# Designing a minibinder for a halobacterial winged helix-turn-helix protein

The target is a winged helix-turn-helix domain-containing protein from Halobacteria.

Target sequence: MASKQENEAGTNEEINWNVISYVISSHYRLAVLERLSEGPATPTRIASDTEQHVAHISRALQRLRERDQVDLLVPEDRTKGRVYGLTDEGERSWKIIDEEELL

Starting binder sequence: SAMDEDVEKFVEVLEERLGSVDQTQRDLVRQYFLRYRRGSIKSKEEMLAAMRSMLIYVAPEGPREVLKGLTPEEFAELPERHIS

Predicted starting complex, target first:
Amino acid sequence: MASKQENEAGTNEEINWNVISYVISSHYRLAVLERLSEGPATPTRIASDTEQHVAHISRALQRLRERDQVDLLVPEDRTKGRVYGLTDEGERSWKIIDEEELL
Amino acid sequence: SAMDEDVEKFVEVLEERLGSVDQTQRDLVRQYFLRYRRGSIKSKEEMLAAMRSMLIYVAPEGPREVLKGLTPEEFAELPERHIS
Repeated sequence: MASKQENEAGTNEEINWNVISYVISSHYRLAVLERLSEGPATPTRIASDTEQHVAHISRALQRLRERDQVDLLVPEDRTKGRVYGLTDEGERSWKIIDEEELL
Repeated sequence: SAMDEDVEKFVEVLEERLGSVDQTQRDLVRQYFLRYRRGSIKSKEEMLAAMRSMLIYVAPEGPREVLKGLTPEEFAELPERHIS
């Protein structure tokens, strides 16, 4: 069996494997999603809780936000206390990662 | 949904105490209820304590002072006050 791409693209309830692969290919992006699955947090708090440098966490947050996985929960012009949380899409991605044990 | 209903009931209690609830506060309440429902936060007490801290952290001055005037225990009892 040589076929490896029989996905049902365009069918309902399609799992977005491109996003899943994007998240799990970086331990920073994965750490962000995992930490935010426990509740909202600032970049500084995520960095502390995951024992990662805040610069890496901030970059991961920006990349995940571009892919609609996380979002800023306070007004955009707020410079202190920028709290992030999972979007509905981020919730779906994390649920798949956690339930499929892709960690 | 049942989770959305629980969130709206809690937001109504907050509105009675704070005078108003903005979108940030509503989003935070929803986030914490969801994490508790999914088991990412193990106990309701822990969820409410974390929620209180975050609401104080993001709140404007007026609502912040009201929230700070509630002990963690008083905040945790808000939903029980309006059960009946």

All structures and binding effects described here are computed predictions, and none comes from an experiment.

## 1. R30E, L34I and V58I

Changing the binder by R30E, L34I and V58I gives a large predicted loss against the starting design, our first template. In that template, R30 and L34 on helix 2 only graze target D88 and E91, while the backbone of V58 on helix 3 hydrogen-bonds to target R78. The mutant has no reliably modelled binding position. A glutamate near D88 may be repelled, but the three changes cannot be separated.

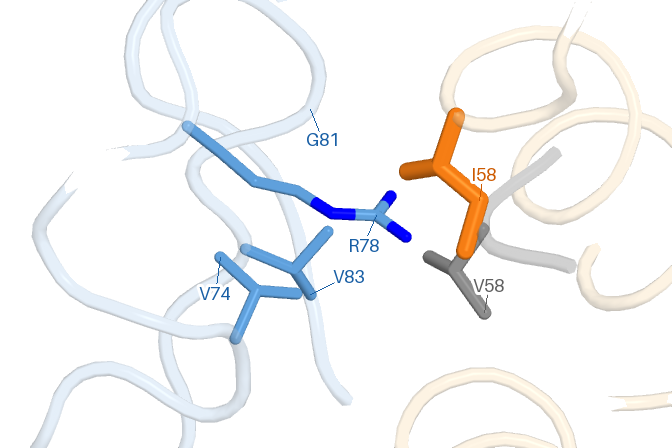
V58I near target V74, R78, G81 and V83, with the old side chain gray, the new one orange and the target's residues blue. Here and below, any dashes link polar atoms that lie close in one sampled model; a bond that most other predictions lack is treated as absent in the text.

## 2. L34I and M54F

The pair L34I and M54F is predicted to diminish binding sharply, and no dependable complex emerges. Binder M54, on helix 3, rests against V83 in a target loop. Methionine can bend to fit a surface, whereas a rigid phenyl ring may crowd it. L34I could also contribute, since a side chain branched next to the backbone suits a helix less well.

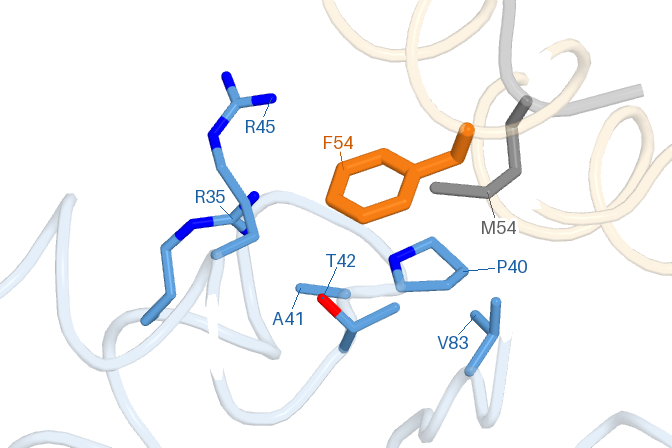
M54F beside target P40, A41, T42 and V83.

## 3. Q31L and R35M

For Q31L with R35M, the predicted effect is strongly negative. On binder helix 2, Q31 lies against target P40 and hydrogen-bonds to the backbone of target L86. Binder R35 hydrogen-bonds to the backbone of target S37, lies along E38 and G39, and forms a salt bridge with E91. Leucine and methionine cannot supply these polar interactions, which may be why the mutant finds no settled position.

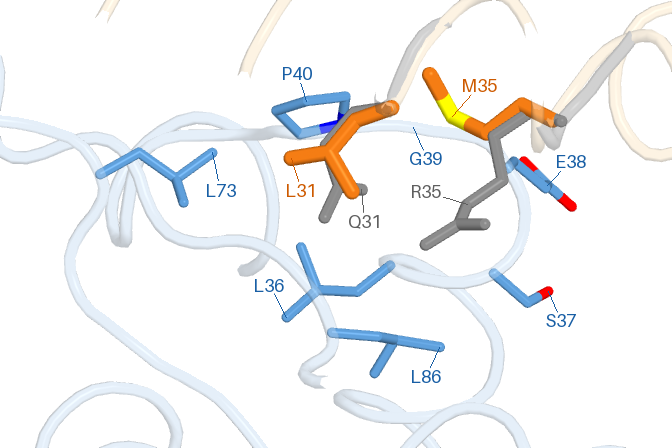
Q31L and R35M laid onto the template's pose, near target S37, E38, G39, P40 and L86.

## 4. Q31H and R35H

Q31H and R35H together are predicted to be very harmful, leaving the binder's placement uncertain. Histidine can form hydrogen bonds, but its ring presents them at different distances and angles, and it is mostly uncharged at neutral pH. Polarity alone seems insufficient to reach the target's backbone and pair with its E91.

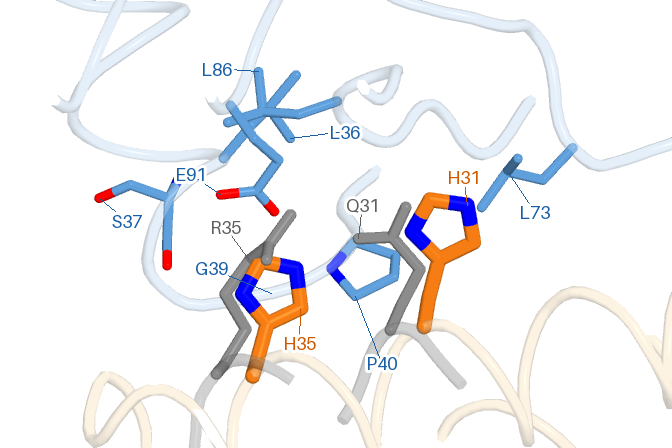
Q31H and R35H among target S37, P40, L86 and E91.

## 5. D27E and Y57F

D27E with Y57F brings a predicted gain, and this mutant becomes the template. On helix 2, the longer E27 packs against target L73, which D27 only brushed, and binder T24 picks up contact with target V74. On helix 3, F57 covers target T42, G81 and V83 as tyrosine did, although its backbone hydrogen bond to target R78 disappears. The ring appears to serve this patch without a hydroxyl, but either change could account for the gain.

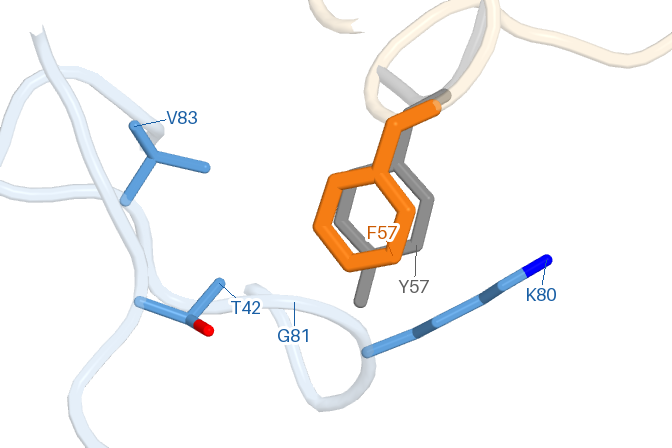
Y57F beside target T42, K80, G81 and V83.

## 6. E15R, E27D and R35K

The combination of E15R, E27D and R35K is predicted to boost binding, and all three pass into the template. Binder K35 preserves arginine's contacts, including the salt bridge to target E91, and adds a hydrogen bond to the backbone of target L36. Its compact amino group may fit well among the backbone oxygens where this target helix ends. Binder Q31 also gains contact with target L73.

Position 15, on helix 1, makes no lasting contact either way, though arginine there might suit the target's overall negative charge. Restoring D27 gives up its packing against target L73, so that contact appears dispensable. No single change can be credited.

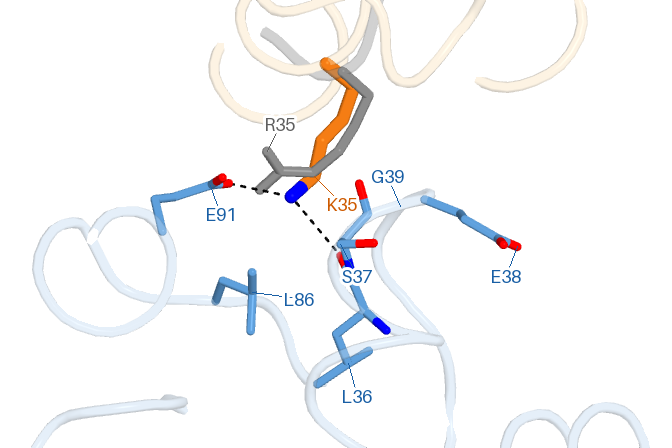
R35K among target L36, S37, E38, G39 and E91.

## 7. K35L and A59V

A large predicted loss follows from K35L and A59V, with no trustworthy bound arrangement. Leucine has neither the charge to pair with target E91 nor a donor for the backbone of target L36 and S37. Binder A59 lies in a loop without steady target contact, so K35L is the likelier cause, although valine might disturb that loop.

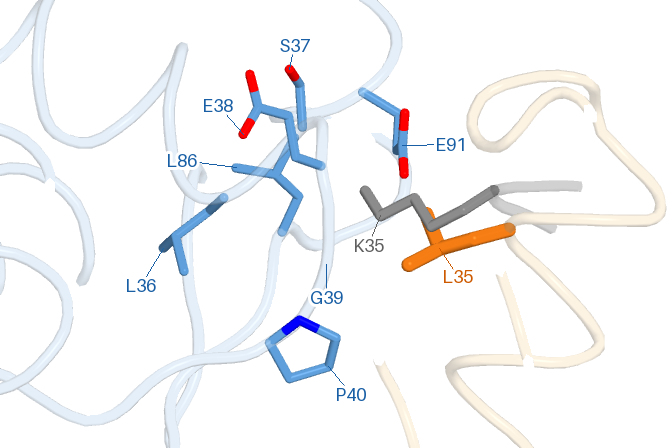
K35L near target L36, S37, E38 and E91.

## 8. M54F and V58I

M54F and V58I, now paired, are predicted to be severely harmful, and the complex cannot be modelled with confidence. Both enlarge residues on binder helix 3, where M54 meets target V83 and the backbone of V58 bonds to target R78. Added bulk may hold the helix away from the target loop. Each change has appeared in an earlier losing mutant, but neither is tested alone.

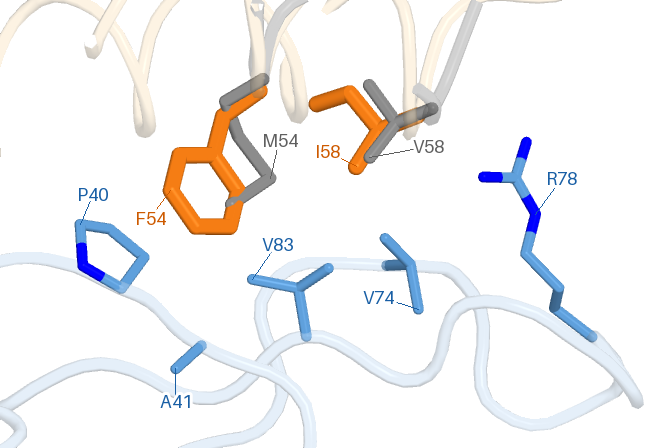
M54F and V58I near target P40, V74, R78 and V83.

## 9. T24L and D27F

With T24L and D27F, the predicted effect is heavily negative. Binder T24 hydrogen-bonds to the backbone of target L73 and touches V74, while binder D27 has only marginal contact with L73. Leucine removes the threonine hydroxyl, and phenylalanine adds a large ring nearby. Either a missing hydrogen bond or crowding could explain why no clear binding position remains.

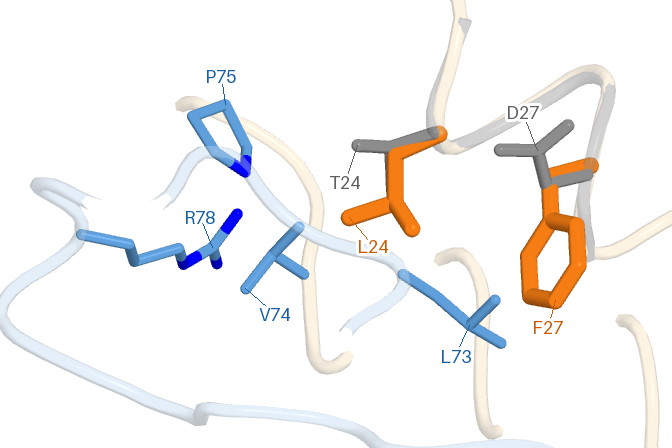
T24L and D27F laid onto the template's pose, beside target L73, V74, P75 and R78.

## 10. L28I and V58S

Introducing L28I and V58S is predicted to diminish binding greatly, and the mutant lacks a convincing placement. L28, on binder helix 2, packs against target P40, and isoleucine keeps its size and nonpolar character. Serine is the bigger chemical departure. It can still offer a backbone hydrogen bond to target R78, so that contact does not explain the loss; perhaps valine's side chain supports the local structure.

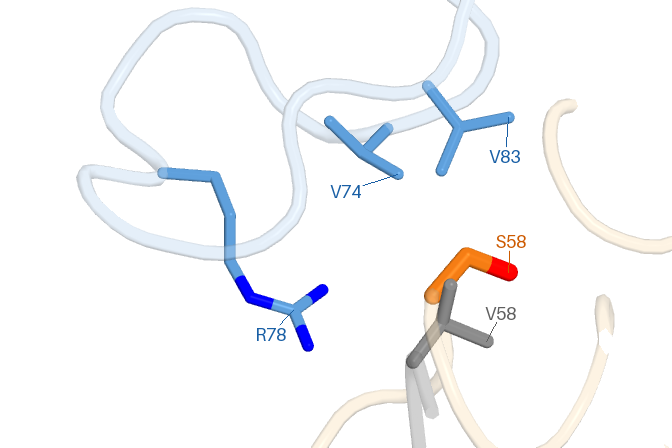
V58S near target V74, R78 and V83.

## 11. Q31T, L34Y and F57S

Q31T, L34Y and F57S produce a steep predicted loss and no well-defined complex. Threonine is probably too short to replace binder Q31 against target P40, L73 and the L86 backbone. Tyrosine adds bulk where binder L34 now packs on target E91, and serine removes the ring covering target T42, G81 and V83. Any of these could be responsible.

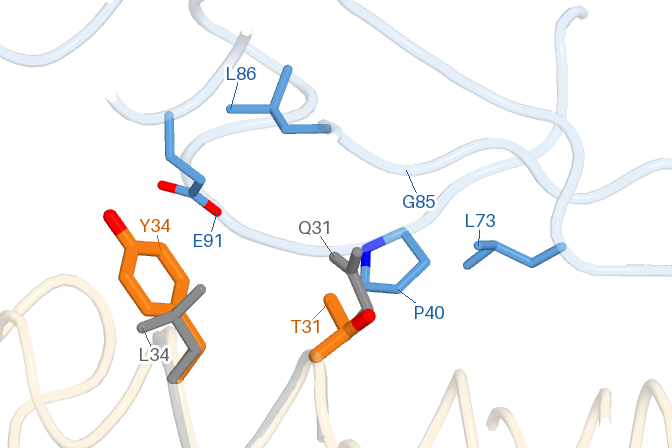
Q31T and L34Y laid onto the template's pose, near target P40, L73, L86 and E91.

## 12. E8M and L28I

The pair E8M and L28I is predicted to be helpful, and the template takes on both. Binder I28 packs on target P40 as leucine did, and binder M54 now reaches P40 too. Isoleucine's different branching may let the two helices settle more closely around the proline. Position 8, on helix 1, stays out of steady contact, but an indirect contribution from losing its negative charge cannot be excluded.

Since L28I is tolerated here, V58S becomes the stronger suspect in mutant 10.

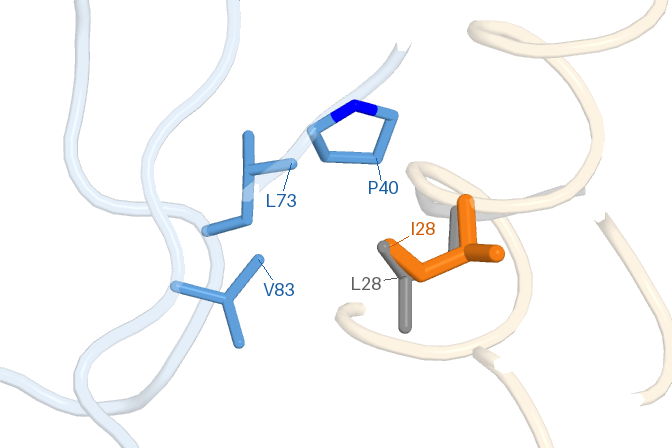
L28I beside target P40, L73 and V83.

## 13. R30N and Q31H

R30N with Q31H is predicted to be highly harmful, and the binding position becomes unreliable. In the current template, binder R30 forms a salt bridge with target D88, which the short, neutral asparagine cannot make. Histidine again replaces the glutamine that bonds to the backbone of target L86. Two neighbouring polar anchors are probably compromised together.

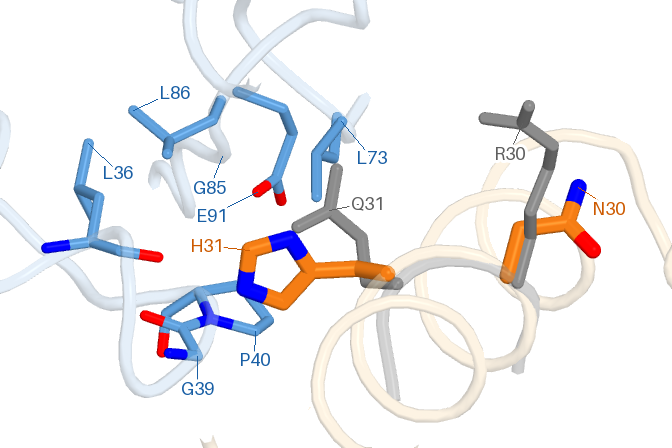
R30N and Q31H laid onto the template's pose, near target P40, L73, L86 and E91.

## 14. D27N and K35M

The predicted effect of D27N and K35M is negative, though the complex can still be modelled. Binder M35 lies along target E38 and G39 but loses lysine's salt bridge to E91, hydrogen bond to L36 and packing on S37. Binder S40 also loses its hydrogen bond to the backbone of target S37.

Meanwhile, binder N27 packs on target L73 and bonds to its backbone, and binder T24 and R38 add packing on target V74 and E91, respectively. These additions apparently cannot make up for the polar network lost around position 35.

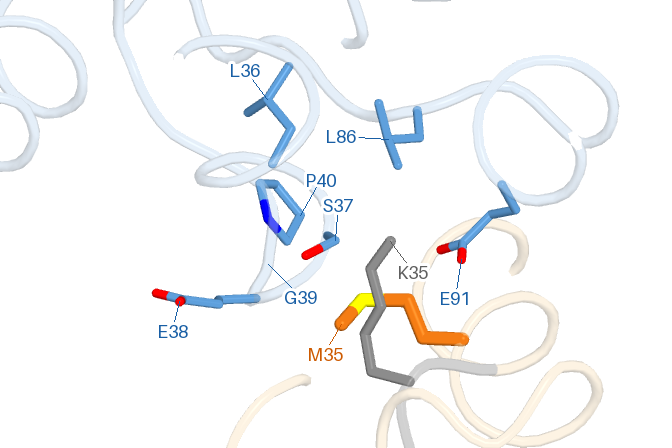
K35M among target L36, S37, E38, G39 and E91.

## 15. R30F, Y32D and R38A

Combining R30F, Y32D and R38A gives a major predicted loss, with no credible docking. These helix 2 changes remove the arginines that pair with target D88 and E91, along with the packing of binder R38 on target K95. They also put a charged aspartate where binder Y32 lay against the nonpolar ring of target P40. Charge pairing and packing both presumably suffer.

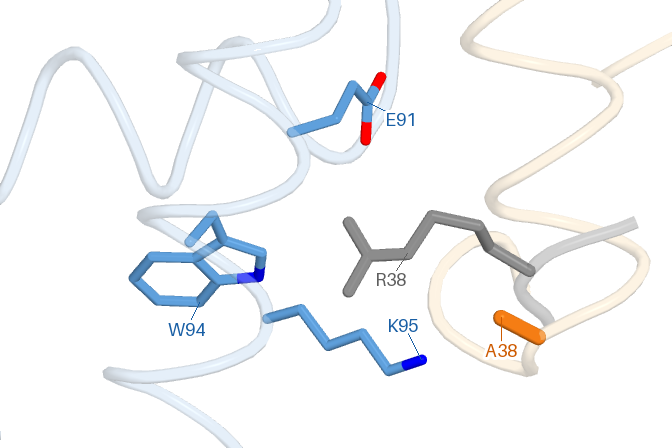
R38A laid onto the template's pose, beside target E91, W94 and K95.

## 16. K35V and F57L

K35V and F57L are predicted to diminish binding, so the template stands. Binder V35 touches only target E38, giving up lysine's hydrogen bond and salt bridge. Binder L57 only skims target T42, R78 and V83, suggesting that leucine cannot replace a broad, flat ring. Binder L34 also loses its packing on target E91. New contacts, from binder Q31 to target G85 and from binder R38 to target S37, do not appear to compensate.

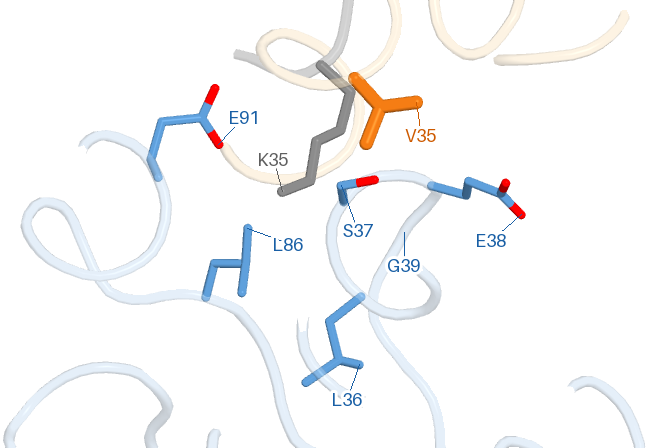
K35V near target L36, S37, E38 and E91.

## 17. R30L and Q31N

For R30L and Q31N, the predicted loss is large and the bound arrangement is unresolved. Leucine at binder position 30 cannot form the salt bridge with target D88. Asparagine keeps the amide of binder Q31 but is one carbon shorter, so it may fall short of the target's L86 backbone. Because both change together, the importance of length remains an inference.

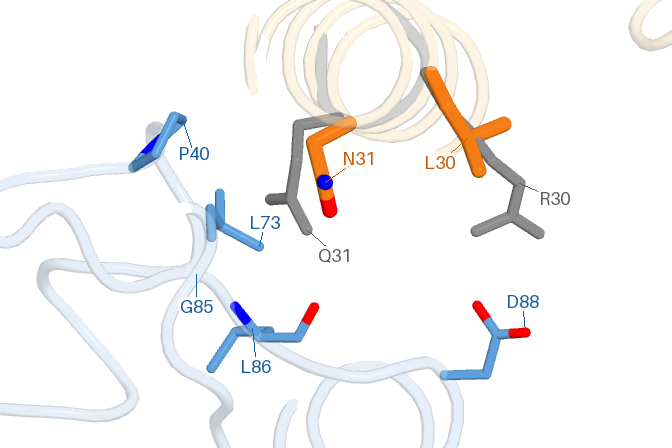
R30L and Q31N laid onto the template's pose, near target P40, L73, L86 and D88.

## What this target wants from a binder

The best design is mutant 12, which carries E8M, E15R, L28I, R35K and Y57F. It is predicted to bind far better than the starting design, with a confidently modelled interface.

Final binder sequence: SAMDEDVMKFVEVLRERLGSVDQTQRDIVRQYFLKYRRGSIKSKEEMLAAMRSMLIFVAPEGPREVLKGLTPEEFAELPERHIS

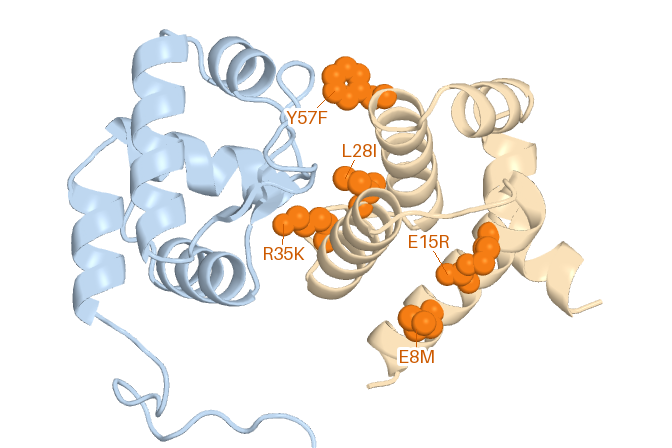
The whole final complex, with the target pale blue, the binder pale orange and the side chains that differ from the start as orange spheres.

The predictions favor nonpolar packing around target P40, supplied by binder I28, Y32 and M54, with M54 also meeting target V83. They favor an aromatic ring at binder position 57 over target T42, G81 and V83.

Around this patch, they favor hydrogen bonds to the target's backbone: binder T24 to L73, Q31 to L86, K35 to L36 and S40 to S37. Long, positively charged side chains suit the acidic target helix, with binder R30 pairing with D88, and binder K35 and R38 with E91, against which binder L34 also packs.

The predictions argue most consistently against replacing Q31 or removing the positive charge at position 35. They also discourage losing R30, replacing L34 or V58, placing a ring at 54 and removing the ring at 57. Since every mutant combines changes, these preferences describe patterns across mutants, and the share of any one residue remains uncertain.